User: The target is a 2'-5' RNA ligase from Streptosporangiales.

Target sequence: MLLWHLLVDDQPQVRELAGRFRERLAGLSGLDPVPDEWLHITTQIVGFADEIPRHEVTAMLTAVTQSLGKLPPITVRIGRVYVYLEGVAMGITPERALDPVREAIREGIAQTITTHHMDDLDDRPVWTPHVSVAYSNADGPTAPILKALADPPEPCEFTVRRAHLVEQVRDGHLYRWEPVAAVPLAGA

Starting minibinder: VEPPLRLPDFRLKPIGTADPNVQYIAILLEGDDVKVRLYTQDPKTKEVKLRIATQKLDLDGDN

Modelled complex:
């Protein structure tokens, strides 16, 4: 699967905060912690790599480089406690601050990828950016997670300077990927 | 009349087993407040509706 991520593991304050979340969750069953090297913000699905012509991937990279190159770096806070049905995450505030990044990427995809519409693969009704720190491996209650994260660690600052195109492999409960390209925002 | 949104009604599921249909749940902790967000999307019009309920986090384990 080709998709766009914002990678966050290269900033030590994010790894340190993720570690504190995982420590709070360590006593709970049914959760698989996300290792530091796989921390990310999922931004936009593109499609299956074997269904997209190579020249369309190259054209998408060119188009996304042009559209992202118009945006200055964006500073957000990471650390809002955010639980969804399949995982536990650090949420992003302001919640809509990264929308221009996603829209720039979506513009580049829409101009270049002809195999299918990107929305056919995205089943979420709204994009809520987050950094997952654990995935669920079992049916279980949500309240114990919230109790473990009560009085949460202080959020950290994170500055978005680039987005990454990756080829992600579904490996049961772990997302792994190979890097394809990094695309900078303006002045990054 | 839709049923009220209550925290015990929402459970974690194994990754990759969530129903791809119709609703998405986000649960946020803000101070002592638990905010449960339910997003639903009309499959024809693509209109998104949001319901929010707020509760206090019960540390005694009654939830």
């Amino acid at each position: 699967m080709l998709l766009w991520h914002l990678l966050v593991d290269d900033q030590p304050q994010v790894r340190e905060l993720a570690g504190r979340f995982r420590e709070r969750l360590a006593g709970l069953s049914g959760l698989d912690p996300v290792p530091d090297e796989w921390l990310h913000i999922t931004t936009q699905i593109v499609g299956f790599a074997d269904e997209i012509p190579r020249h369309e991937v190259t054209a998408m990279l060119t188009a996304v480089t042009q559209s992202l190159g118009k945006l200055p770096p964006i500073t957000v806070r990471i650390g809002r406690v955010y639980v969804y049905l399949e995982g536990v995450a650090m949420g992003i505030t302001p919640e809509r601050a990264l929308d221009p990044v996603r829209e720039a990427i979506r513009e580049g995809i829409a101009q270049t990828i002809t195999t299918h519409h990107m929305d056919d693969l995205d089943d979420r009704p709204v994009w809520t950016p987050h950094v997952s720190v654990a995935y669920s491996n079992a049916d279980g209650p949500t309240a114990p997670i919230l109790k473990a994260l009560a009085d949460p660690p202080e959020p950290c600052e994170f500055t978005v300077r680039r987005a990454h195109l990756v080829e992600q492999v579904r490996d049961g409960h772990l997302y792994r990927w190979e890097p394809v390209a990094a695309v900078p925002l303006a002045g990054a | 009349v839709e049923p009220p949104l209550r925290l015990p009604d929402f459970r974690l599921k194994p990754i990759g087993t969530a129903d791809p249909n119709v609703q998405y749940i986000a649960i946020l902790l803000e101070g002592d407040d638990v905010k449960v967000r339910l997003y639903t999307q009309d499959p024809k019009t693509k209109e998104v509706k949001l319901r929010i309920a707020t509760q206090k986090l019960d540390l005694d384990g009654d939830n």

Expert: All structures and binding effects here are computed estimates, still to be tested by experiment.

User: With the starting design as the reference, what affinity change is expected from the binder mutation P20R?

Expert: None to speak of. Loop residue P20 rests against target D123. Arginine forms a salt bridge with target E86 but sits near target R124, so attraction and repulsion may cancel.

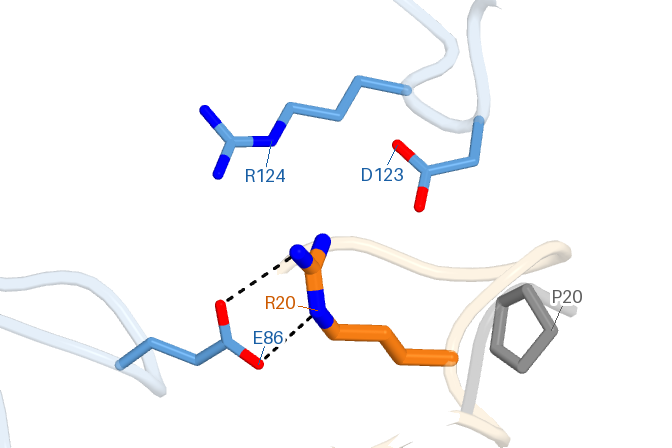
P20R beside target E86, D123 and R124, with the old side chain gray, the new one orange and target residues blue. Here and below, any dashes link polar atoms that lie close in one sampled model; some don't hold up in repeat predictions, and the text doesn't count them.

User: Does G16R help or hurt?

Expert: It hurts predicted binding. The loop glycine's backbone hydrogen bond to target E86 disappears, arginine finds no lasting partner, and the binder shifts, breaking its R11 salt bridge to target D139.

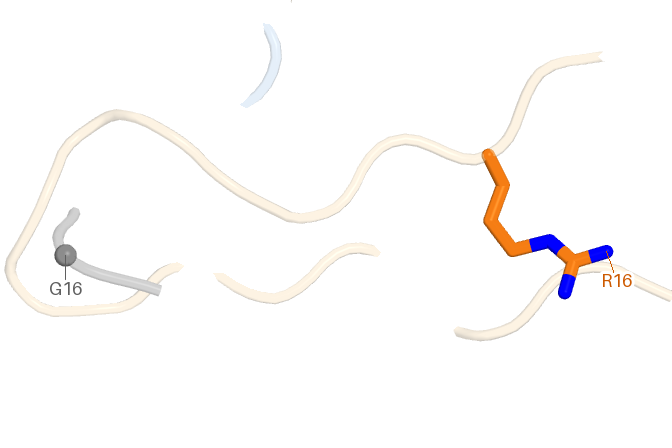
G16R, with the old binder laid onto the new pose.

User: Is L29I better, worse or the same as the reference?

Expert: Worse, as modelled. This first-strand position keeps its backbone pairing with target V81 and adds target L146 and L149, but binder L7, I27 and L57 each lose some packing. Isoleucine's branching near the backbone may disturb the surrounding fit.

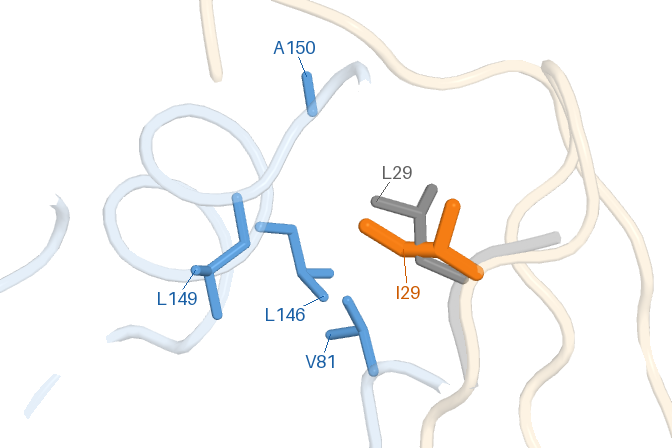
L29I with target V81, L146, L149 and A150.

User: How is R11F expected to change affinity?

Expert: A large decrease is predicted. Phenylalanine lies against target G140 and P141 but cannot replace the loop arginine's salt bridge to target D139, a likely cost. Binder L29 also loses its backbone pairing with target V81.

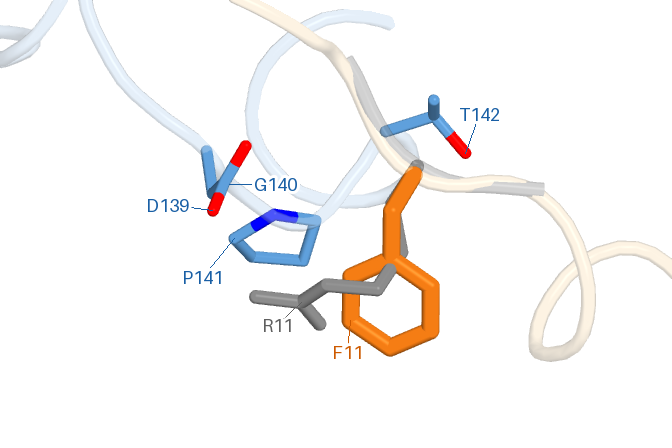
R11F with target D139, G140, P141 and T142.

User: Does L28W help or hurt?

Expert: Neither, by prediction. On the first strand, leucine touches target R80 and Y82, and tryptophan retains Y82. Gains elsewhere, such as binder F10 meeting target L85, may offset losses such as binder Y24's hydrogen bond to target Y82.

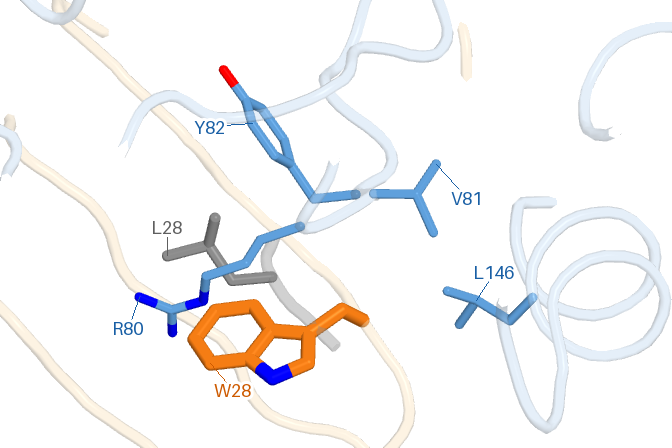
L28W with target R80, V81, Y82 and L146.

User: How does L28K compare with the reference?

Expert: It is predicted to be far worse. The binder adopts a different pose, with lysine only grazing target V126 and T128. Since leucine and tryptophan both serve, covering target Y82 seems to need a hydrophobic side chain, and target R80 may repel lysine.

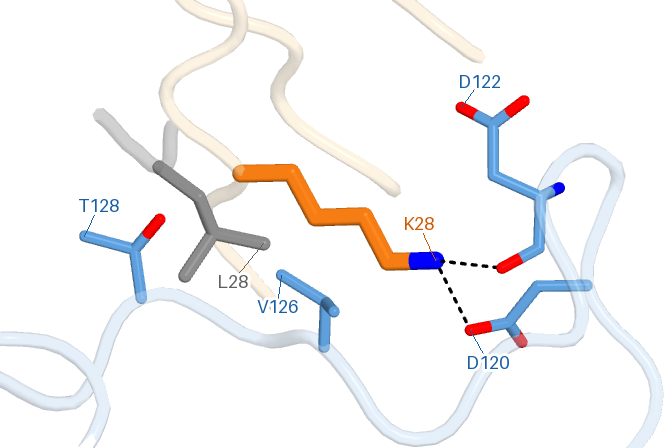
L28K with target D120, D122, V126 and T128, the old binder laid onto the new pose.

User: What is the expected affinity change for P14I?

Expert: A decrease. Proline nestles against target N137 and A138, whereas isoleucine holds no steady contact and the pose shifts. Proline's rigid ring probably helps shape this binder loop.

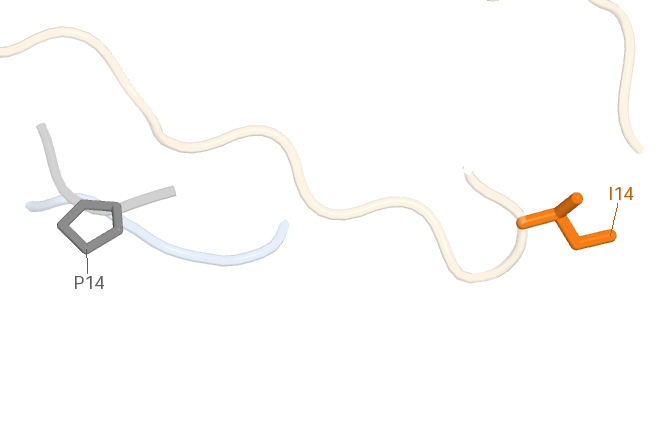
P14I, with the old binder superimposed on the new pose.

User: Does the next step, T17S, help or hurt?

Expert: Neither, as computed. Threonine's backbone hydrogen bond to target E86 fades to a light touch, and its loop neighbor, binder A18, lets go of E86 too. These contacts appear dispensable here.

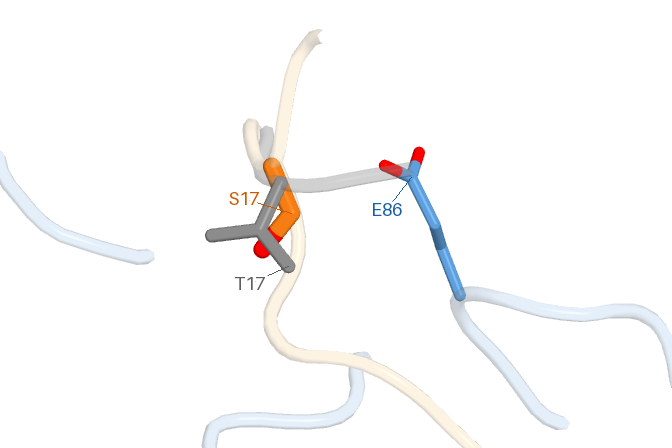
T17S with target E86.

User: Is R37E better, worse or the same?

Expert: Worse for predicted binding. On the second strand, arginine forms a salt bridge with target E95 despite lying near target R80. Glutamate puts a negative charge beside E95, presumably turning attraction into repulsion.

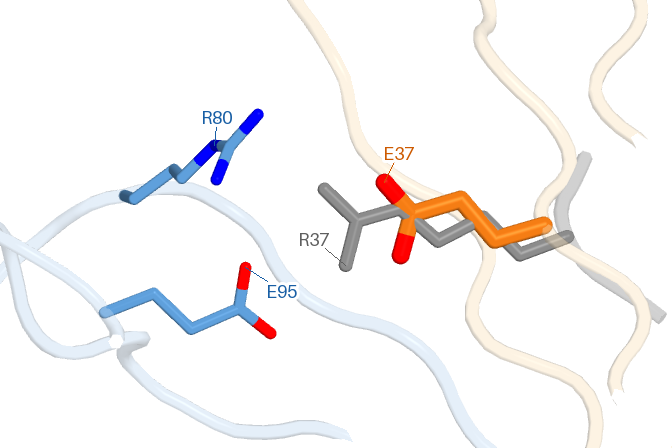
R37E with target R80 and E95.

User: What should G16H do to affinity?

Expert: The prediction is a large decrease. Glycine's backbone bonds to target E86, but with histidine the binder cannot be placed reliably, so the new contacts are unknown. As arginine also hurts, the loop may need glycine's small size or backbone freedom.

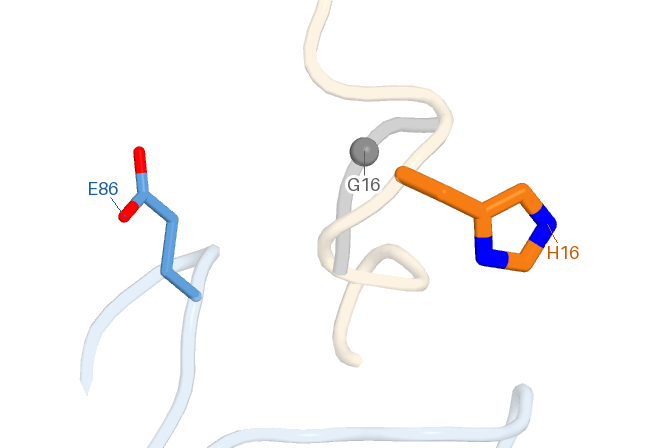
G16H with target E86.

User: Does E30P help or hurt?

Expert: It helps predicted binding and becomes the reference. This first-strand position gives up its salt bridge to target R80, and proline has no stable partner, so its own contacts don't explain the gain. Elsewhere, binder Q23 gains packing on target R124 and P125 and a hydrogen bond to the target's V126 backbone. Binder Y24 leaves target Y82 and takes over from binder I25 against target L85. The strand may have slid into a better alignment.

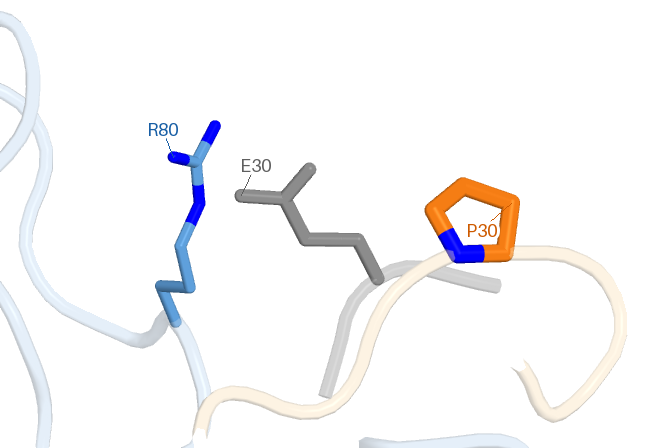
E30P with target R80.

User: Is Y24L better, worse or the same as this new reference?

Expert: Better, as modelled, so the reference now carries both mutations. Either side chain touches target L85 from the first strand, but the smaller, nonpolar leucine may let the strand settle closer. Binder V22 reaches target L85 and binder L28 reaches target L146, though some contacts with target T142 and A143 are lost.

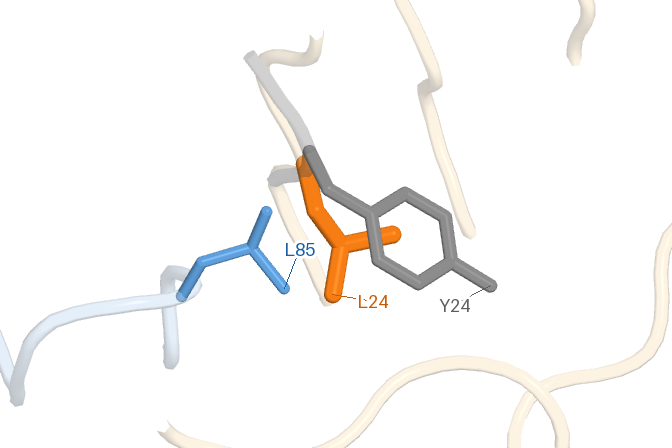
Y24L with target L85.

User: What affinity change is expected for L12I?

Expert: A large decrease. This loop position keeps its backbone bond to target G140 and its contacts with target S136 and I145, but trades target L85 for E86 and G87. Binder V22 and L28 also lose their new packing. The site seems to select for shape as well as hydrophobicity.

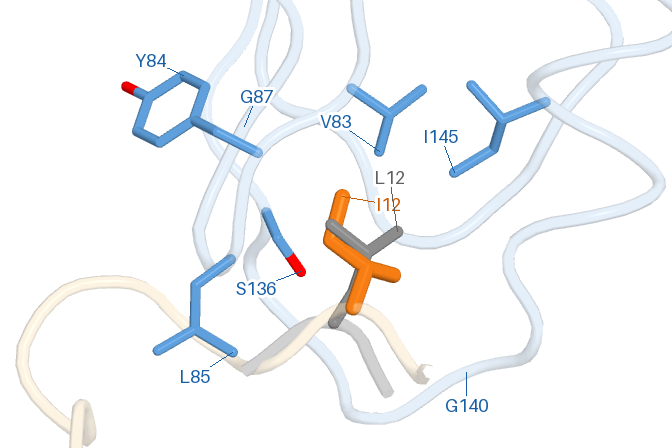
L12I with target residues including L85, G87, S136, G140 and I145.

User: Does I15P help or hurt?

Expert: It is predicted to hurt. Both residues sit against target E86, Y135 and Y175, but the loop's backbone hydrogen bond from here to target S136 vanishes, plausibly because proline has no amide hydrogen to donate. Binder K13 and T17 lose backbone bonds too.

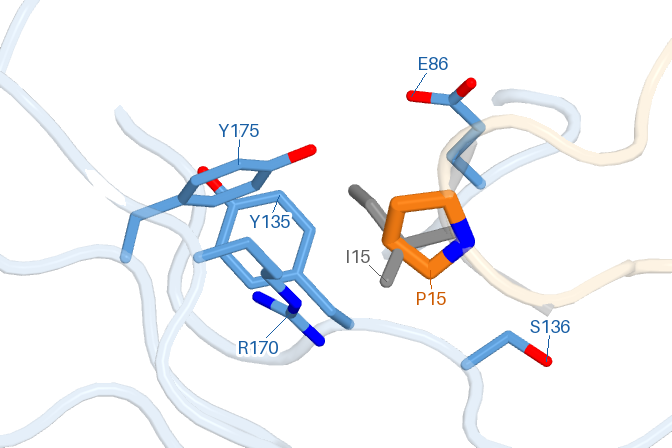
I15P with target E86, Y135, S136, R170 and Y175.

User: How does the V1M step compare with the reference?

Expert: About the same, by prediction. Neither residue at the binder's N-terminus makes lasting contact with the target, and the reference keeps valine.

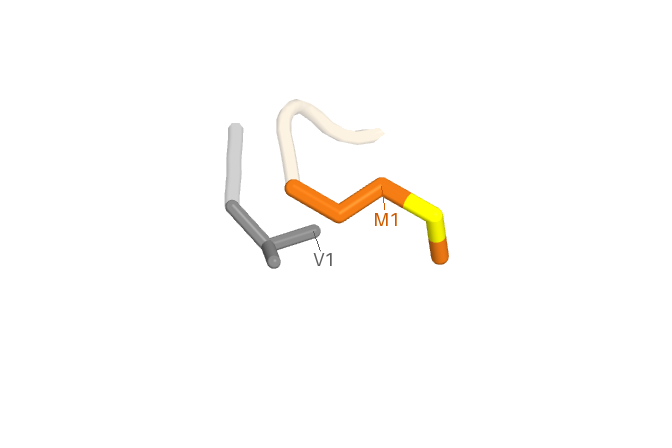
Close-up of V1M.

User: Which design is best overall, and what does this target want?

Expert: The design with E30P and Y24L is predicted to bind far better than the start, with a confidently modelled interface.

Its sequence: VEPPLRLPDFRLKPIGTADPNVQLIAILLPGDDVKVRLYTQDPKTKEVKLRIATQKLDLDGDN

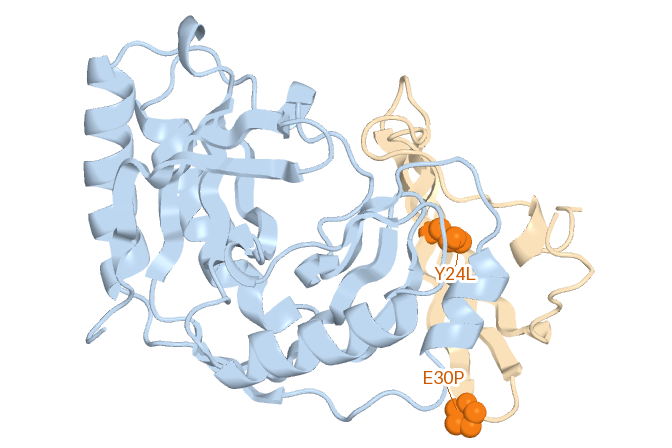
The whole final complex, with the target pale blue, the binder pale orange and side chains that differ from the start as orange spheres.

The predictions favor a precisely shaped binder loop whose backbone hydrogen-bonds to target L85, E86, S136 and G140. Within it, they favor positive R11 facing target D139, leucine at 12 against target L85 and I145, rigid P14 against target N137 and A138, hydrophobic I15 against target Y135 and Y175, and glycine at 16.

They also favor a largely hydrophobic first strand, with binder A26 pairing backbones with target V83. Binder V22 and L24 cover target L85, binder I25 and I27 cover target Y82, and binder L28 meets target L146 and A150. Binder Q23 adds hydrogen bonds, while P30 seems to help indirectly. On the second strand, positive R37 complements target E95.

In the binder, the predictions argue against bulk at 16, isoleucine at 12 or 14, proline at 15, an aromatic ring in place of R11 and a negative charge at 37. In the starting alignment they also disfavor lysine at 28 and isoleucine at 29. Positions 1, 17 and 20 tolerate the mutations tried. Extra contacts at one position appear to matter less than how the loop and strand fit as a whole.